# Changing an antibody against a bacterial BolA protein

The target is a BolA family transcriptional regulator from bacteria.

Target sequence: MTTADIIIAKIKEQLPSAQIRATDLTGGGDHWQLVVRAAEFKGKGLIEQHQMIYRALGDMMRQEIHALSLDTKEA

Starting antibody Fv, with heavy chain (HC) and light chain (LC) each numbered sequentially: VH: QVQLVESGGGLVQPGRSLRLSCAASGFIFIISYMHWVRQVPGKGLEWVSGIKPFIGNTVYADFVKGRFTIARDNAKNSLFLQMNSLRAEDTALYYCAKESKSTTSGYLYMDVWGQGTTVTVSS VL: AIQMTQSPSSLSASVGDRVTITCRTSQTARRSLNWYQQKPGKAPKLLIYDASRLQSGVPSRFSGSGYGTDFTLTISSLQPEDFATYFCQQRYKGLLAFGQGTKVEIK

Here is the predicted structure of the unmutated complex.
Amino acid sequence: MTTADIIIAKIKEQLPSAQIRATDLTGGGDHWQLVVRAAEFKGKGLIEQHQMIYRALGDMMRQEIHALSLDTKEA
Amino acid sequence: QVQLVESGGGLVQPGRSLRLSCAASGFIFIISYMHWVRQVPGKGLEWVSGIKPFIGNTVYADFVKGRFTIARDNAKNSLFLQMNSLRAEDTALYYCAKESKSTTSGYLYMDVWGQGTTVTVSS
Amino acid sequence: AIQMTQSPSSLSASVGDRVTITCRTSQTARRSLNWYQQKPGKAPKLLIYDASRLQSGVPSRFSGSGYGTDFTLTISSLQPEDFATYFCQQRYKGLLAFGQGTKVEIK
């Protein structure tokens, strides 16, 4: 199970409708671009959308993920 | 429009403390990665510390060795660097820098820098 | 720890010259290497990101190339406003590092 698979699973656990593209920008597993489309973003502003992703990733944001680039939109 | 303004630099004796501040405006501070970078006049750039968005995790260059603490106050759009146990080699111009927002490009780079605040550590 | 070495450390050139600066990293950046320009008394300014992508508002005479550990910044025809110091920069495992800089001076 790759780091990308784990990231996607954690996001879908909190945002079941999410469609996610995860790209490892550095090749080291530590800097990710996530493109996330989710119905759960309905009525939520940009800050709240990003906060939902940070919460979903939890301890990964303290450990494996050193930098995260997010592109979030309602699905 | 996007602006970072550092303050709090000065002349201090070795072993003393100093707190740097950086006032941010013109961008969404809470979702931005923020950094302190220093430069000895006429020398290269040296990354000091970074802090992730929200109440995010902090990272430090090895030379910091627990002496400096980076912090953010998202309500005041402010970044801080608490510098304790200062040494002569900490003498530098200290920049506050913002990484680009996580946008369509996906790549992160320091797109906005302040003017810097000078710290001089001397007997 | 990330070690980044630029070559040369300084150079003298004339307006119109082609200038090439290299950056070598101890840890692979793949394509995630940035170039900054710094003029005296000013903060650094981004020129190139992701090895070869030109930042908005940067003249097309600037170009970047490379992958992995070896990178190049090129100025195809040096202009008076290009006399400055240039830095490469990488992120690795949450740490950031800068090259030592290359000073481009008028001949």
């Amino acid at each position: 199970m790759t780091t990308a698979d784990i990231i996607i699973a954690k996001i879908k656990e909190q945002l079941p409708s999410a469609q996610i593209r995860a790209t490892d920008l550095t090749g080291g597993g530590d800097h990710w671009q996530l493109v996330v489309r989710a119905a759960e973003f309905k009525g939520k502003g940009l800050i709240e959308q990003h906060q939902m992703i940070y919460r979903a990733l939890g301890d990964m944001m303290r450990q494996e993920i050193h930098a995260l680039s997010l592109d979030t939109k309602e699905a | 429009q996007v602006q970072l303004v550092e303050s709090g630099g000065g002349l201090v004796q070795p072993g003393r403390s100093l707190r740097l501040s950086c006032a941010a405006s013109g961008f969404i501070f809470i979702i931005s990665y923020m950094h302190w970078v220093r430069q000895v006049p006429g020398k290269g750039l040296e990354w000091v510390s970074g802090i992730k968005p929200f109440i995010g995790n902090t990272v430090y260059a090895d030379f910091v060795k627990g002496r400096f603490t980076i912090a953010r106050d998202n309500a005041k759009n402010s970044l801080f660097l608490q510098m304790n146990s200062l040494r002569a080699e900490d003498t530098a111009l200290y920049y506050c820098a913002k990484e680009s927002k996580s946008t369509t490009s996906g790549y992160l780079y320091m797109d906005v820098w302040g003017q810097g605040t000078t710290v001089t550590v001397s007997s | 720890a990330i070690q980044m070495t630029q070559s040369p450390s300084s150079l003298s050139a004339s307006v119109g010259d082609r200038v090439t600066i290299t950056c070598r990293t101890s840890q692979t950046a793949r394509r995630s290497l940035n170039w900054y320009q710094q003029k005296p008394g000013k903060a650094p300014k981004l020129l190139i990101y992701d090895a070869s992508r030109l930042q908005s508002g940067v003249p097309s005479r600037f170009s970047g190339s490379g992958y992995g550990t070896d990178f190049t910044l090129t100025i195809s025809s040096l202009q008076p406003e290009d006399f400055a110091t240039y830095f490469c920069q990488q992120r690795y495992k949450g740490l950031l590092a800068f090259g030592q800089g290359t000073k481009v001076e008028i001949k």

Every structure and outcome here is a model's prediction, and none comes from the lab.

1. After HC L108A, predicted binding to the target is weaker. In the starting design, this CDR-H3 leucine rests against target H31, on a strand. With alanine, the model cannot place the antibody reliably, so we can only infer that the short side chain leaves a gap. The start remains the working design.

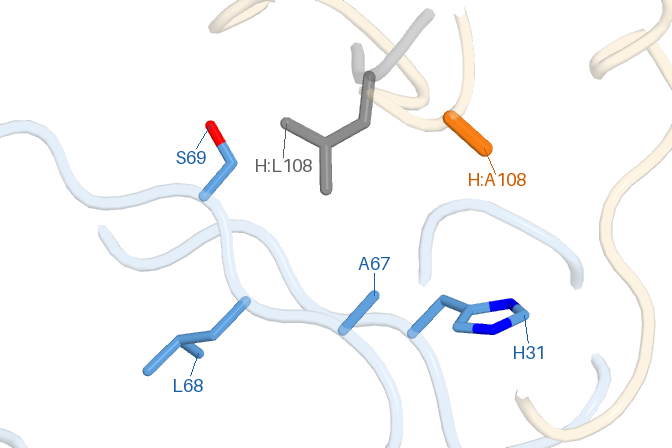
HC L108A near target H31, A67, L68 and S69, with the old side chain gray, the new one orange and target residues blue. Each close-up shows one of several predicted models, with close polar atoms joined by dashes; some don't hold up in repeat predictions, and the text doesn't count them.

2. With HC F54A and LC G94D together, modelled binding appears greatly diminished. HC F54, in CDR-H2, lies across target I47, H50, Q51 and Y54 on a helix, while LC G94, in CDR-L3, just grazes target D30 and H66. The mutant has no dependable pose. Losing the ring could hurt, as could putting an acid near target D30. Neither change is kept.

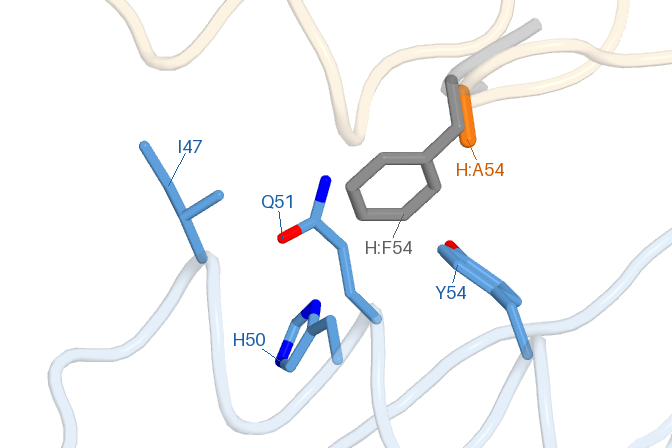
HC F54A beside target I47, H50, Q51 and Y54.

3. Following HC K52Q and HC L108M, predicted binding is greatly enhanced. The CDR-H2 lysine hydrogen-bonds to the backbone of target M61 and I65 and leans on H66. Glutamine keeps the M61 bond and bonds to the H66 backbone instead of I65, while methionine takes over leucine's contact with target H31. A neutral amide may suit this stretch of backbone, and flexible methionine may fit more comfortably, but their contributions cannot be separated. Both enter the working design.

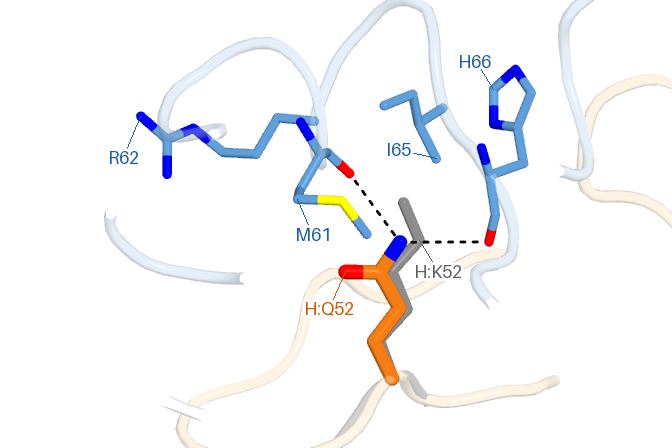
HC K52Q among target M61, R62, I65 and H66.

4. Next come HC Q52N and LC R30S, which sharply reduce computed binding. In the working design, LC R30 reaches from CDR-L1 to bond with the backbone of target D24 and touch T26 and G27. Both replacements are shorter and might fall short of their backbone partners, though the mutant's placement is too uncertain to check. Both are dropped.

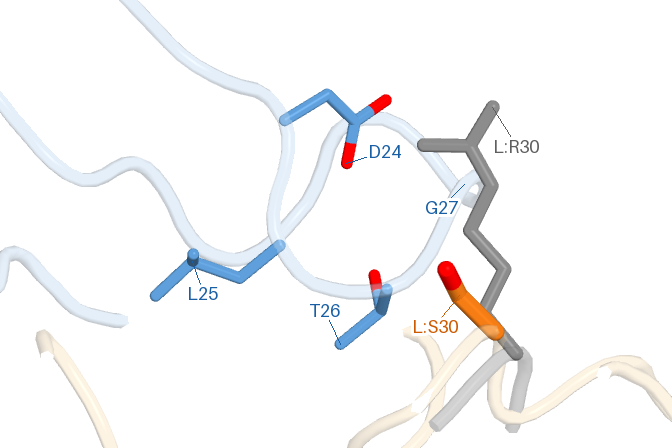
LC R30S near target D24, L25, T26 and G27.

5. After HC F54H, expected binding is much weaker. Histidine still meets target H50, Q51 and Y54 but loses I47. Its neighbors shift too: HC I31 leaves target I47, and HC Y33 and P53 lose their contacts with target Y54. New contacts from HC I55 to target Y54 and M61, and from HC N57 to the M61 backbone, do not compensate. A smaller, more polar ring seems a poor match for this helix face, so phenylalanine stays.

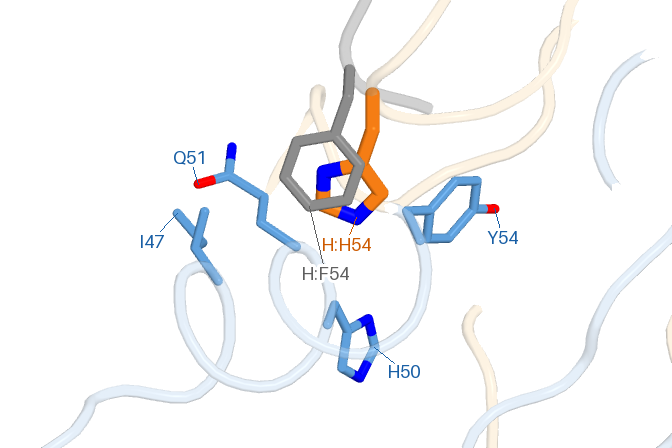
HC F54H against target I47, H50, Q51 and Y54.

6. With HC I31L, predicted binding appears enhanced. Both residues at this CDR-H1 position nestle against target L46, I47 and H50, so the contacts alone do not explain the gain. Leucine branches farther from the backbone and may simply fit this largely hydrophobic patch better. It joins the working design.

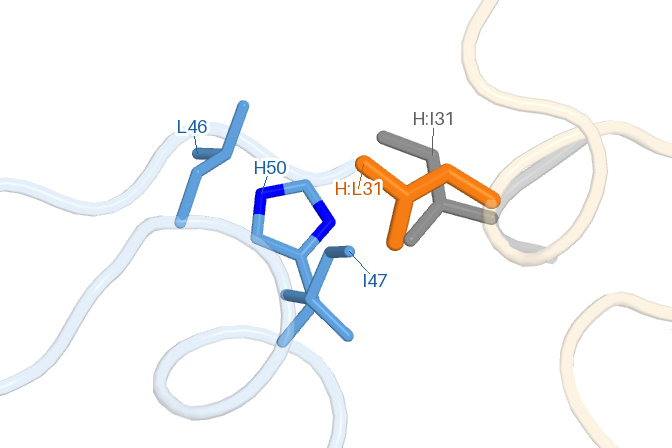
HC I31L beside target L46, I47 and H50.

7. Following LC R30D and LC R91L, modelled binding is greatly reduced. Aspartate loses the bond to the target D24 backbone and only brushes L25 and T26. In CDR-L3, leucine keeps arginine's contact with target H31 but gives up A67. The pair costs both reach and positive charge near an acidic stretch of the target, and either change could be responsible. Both arginines stay.

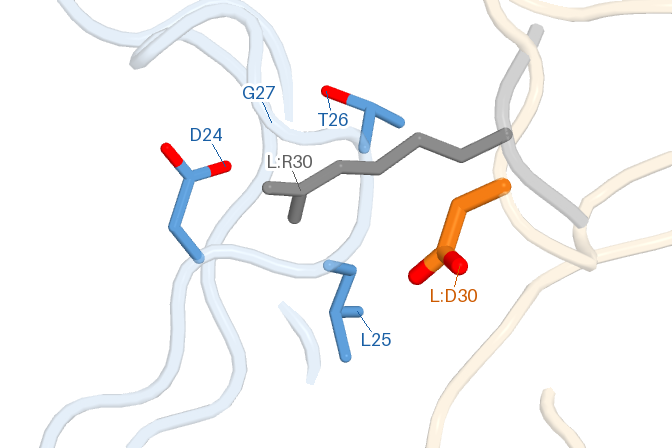
LC R30D near target D24, L25, T26 and G27.

8. The next mutant is HC F54Y, and its predicted binding is far weaker. Tyrosine adds only a hydroxyl to the ring that covers target I47, H50, Q51 and Y54, yet the model no longer settles on a pose. Together with the histidine result, this suggests a snug site with little tolerance for polar groups. The working design keeps phenylalanine.

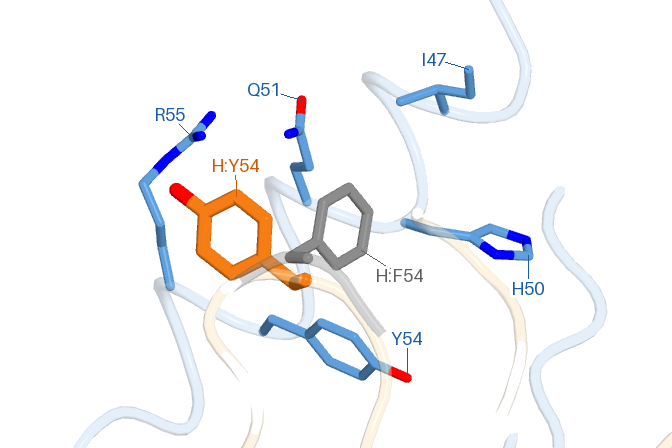
HC F54Y with target I47, H50, Q51, Y54 and R55.

9. After HC Y33F, computed binding is weaker. This CDR-H1 tyrosine hydrogen-bonds to target Y54 and the L68 backbone, linking a helix to a strand. Phenylalanine still sits against target A67 but makes neither bond, and LC R91 also slips off A67. Here the hydroxyl seems to earn its place, and tyrosine stays.

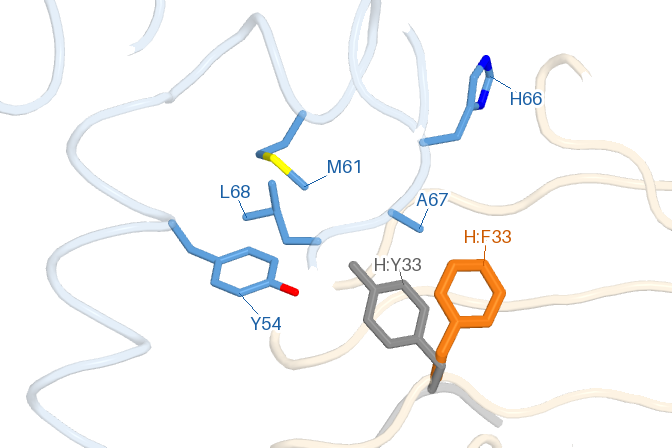
HC Y33F among target Y54, M61, H66, A67 and L68.

10. With LC G94S, predicted binding appears diminished. Where glycine hardly reaches target D30 and H66, serine presses against H66 and bonds to it through its own backbone. Meanwhile HC N57 loses touch with target R62. Making room for serine may disturb the nearby fit, a reminder that a new hydrogen bond need not be a net gain. Glycine is retained.

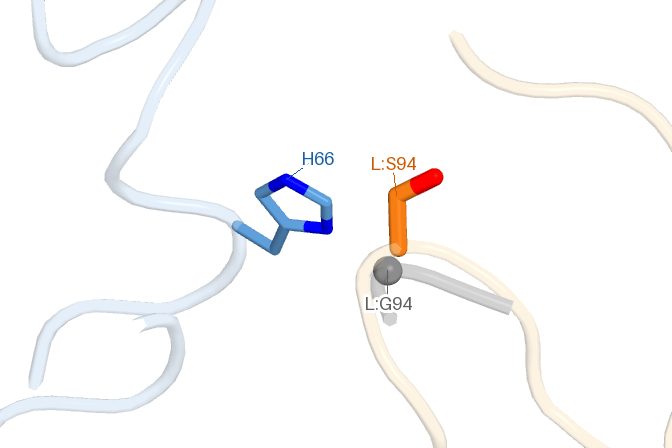
LC G94S next to target H66.

11. Following HC I30Q, expected binding is reduced. Glutamine preserves this CDR-H1 position's contact with target I47, and HC N57 gains a bond to the target M61 backbone, so the contacts offer no clear cause. A polar amide is plausibly a poorer partner for I47 than another hydrocarbon side chain. The change is discarded.

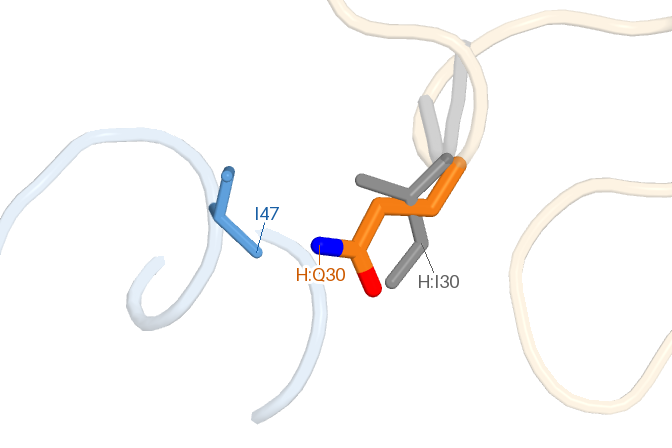
HC I30Q beside target I47.

12. Now HC Y33H and HC F54R are combined, and modelled binding falls steeply. No trustworthy pose emerges. Histidine may be too short for tyrosine's bonds to target Y54 and L68, and arginine brings a charge to the helix face that phenylalanine covered. Either could account for the loss, and neither is carried forward.

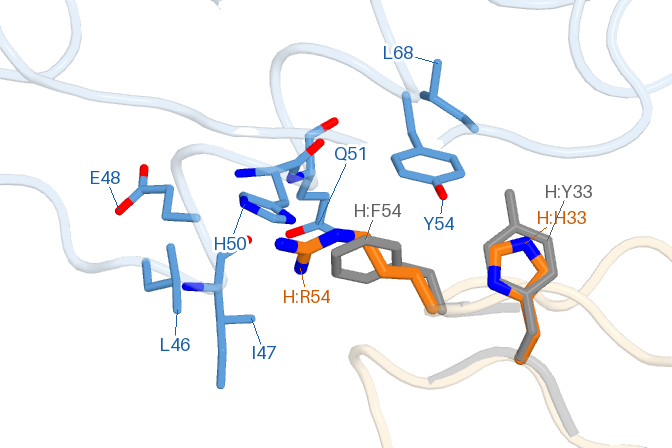
HC Y33H and HC F54R laid onto the earlier design's pose, with target L46, I47, E48, H50, Q51, Y54 and L68.

13. After HC L31F and HC F54L, predicted binding is much weaker. The original residues share target I47 and H50, and the mutant exchanges their shapes while staying hydrophobic. Its position on the target is unresolved, but the result hints that shape matters here as well as greasiness. The working design is unchanged.

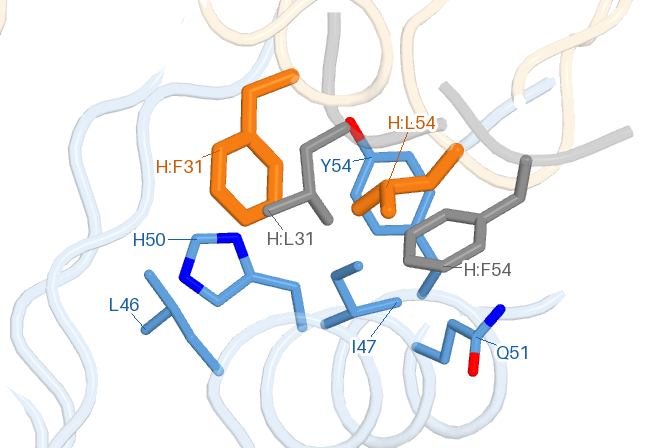
HC L31F and HC F54L with target L46, I47, H50, Q51 and Y54.

14. With HC K101Y, computed binding appears greatly enhanced. The CDR-H3 lysine touches target S69 and bonds to the L70 backbone. Tyrosine does both and also lies against L70. Nearby, the backbones of HC T103 and G106 gain bonds to target Q33 and H31 respectively, and HC M108 reaches target A67 as LC R91 leaves it. The broad ring probably helps seat the whole loop on the target's strands. This mutant becomes the working design.

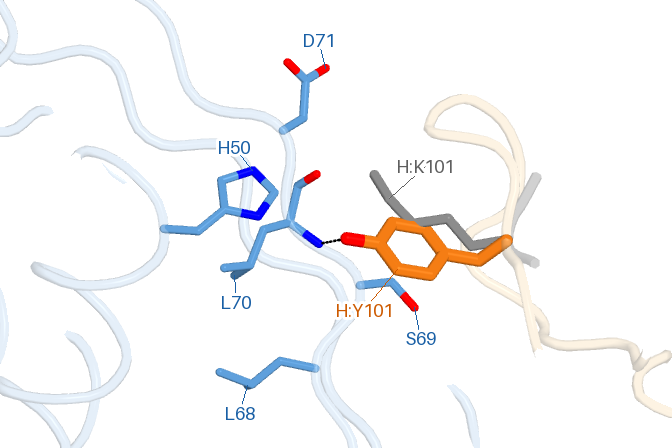
HC K101Y with target H50, L68, S69, L70 and D71.

15. Following HC L31V and HC Y101L, predicted binding is greatly reduced. Valine holds on to target I47 but misses L46 and H50. Leucine touches target S69 but loses both the packing and the hydrogen bond at L70, and HC T103 no longer bonds to target Q33. Both smaller side chains seem to underfill their sites, though the blame cannot be divided. Neither is kept.

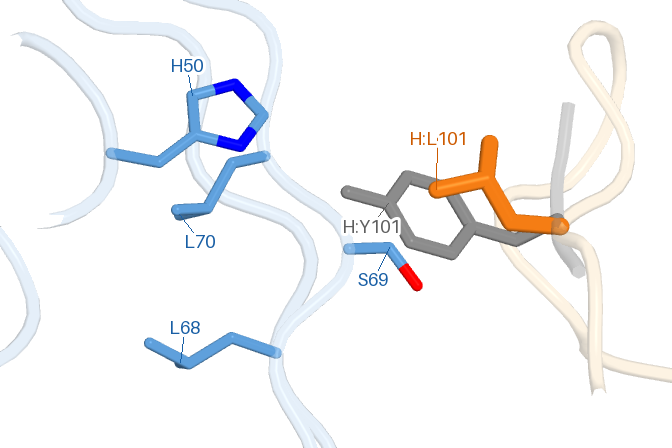
HC Y101L near target H50, L68, S69 and L70.

The best design overall is mutant 14, which carries HC I31L, K52Q, K101Y and L108M with the original LC. Its modelled interface is confident, and its predicted binding is far better than the start's.

Final sequence: VH: QVQLVESGGGLVQPGRSLRLSCAASGFIFILSYMHWVRQVPGKGLEWVSGIQPFIGNTVYADFVKGRFTIARDNAKNSLFLQMNSLRAEDTALYYCAKESYSTTSGYMYMDVWGQGTTVTVSS VL: AIQMTQSPSSLSASVGDRVTITCRTSQTARRSLNWYQQKPGKAPKLLIYDASRLQSGVPSRFSGSGYGTDFTLTISSLQPEDFATYFCQQRYKGLLAFGQGTKVEIK

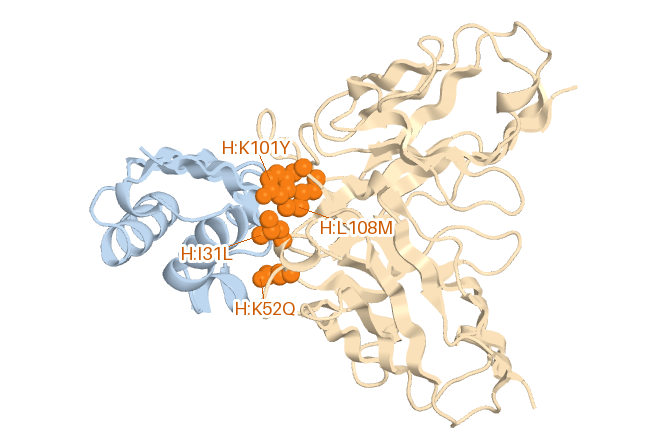
The whole final complex, with the target pale blue, the antibody pale orange and the side chains that differ from the start as orange spheres.

So what does this target want? On its helix face, from L46 to Y54, the predictions favor closely fitted hydrophobic side chains: isoleucine at HC 30, leucine at HC 31 and above all phenylalanine at HC 54. Along the strand from target A67 to L70, they favor rings that can also hydrogen-bond, with tyrosines at HC 33 and HC 101 reaching the backbone of L68 and L70.

Elsewhere, reach seems to matter. The favored design has glutamine at HC 52 for the backbone of target M61 and H66, methionine at HC 108 against target H31 and A67, and arginine at LC 30 for the target D24 backbone, although none of these choices is tested in isolation. The predictions argue against polar replacements on the helix face, removing the HC Y33 hydroxyl, shrinking HC 108 to alanine and enlarging the glycine at LC 94.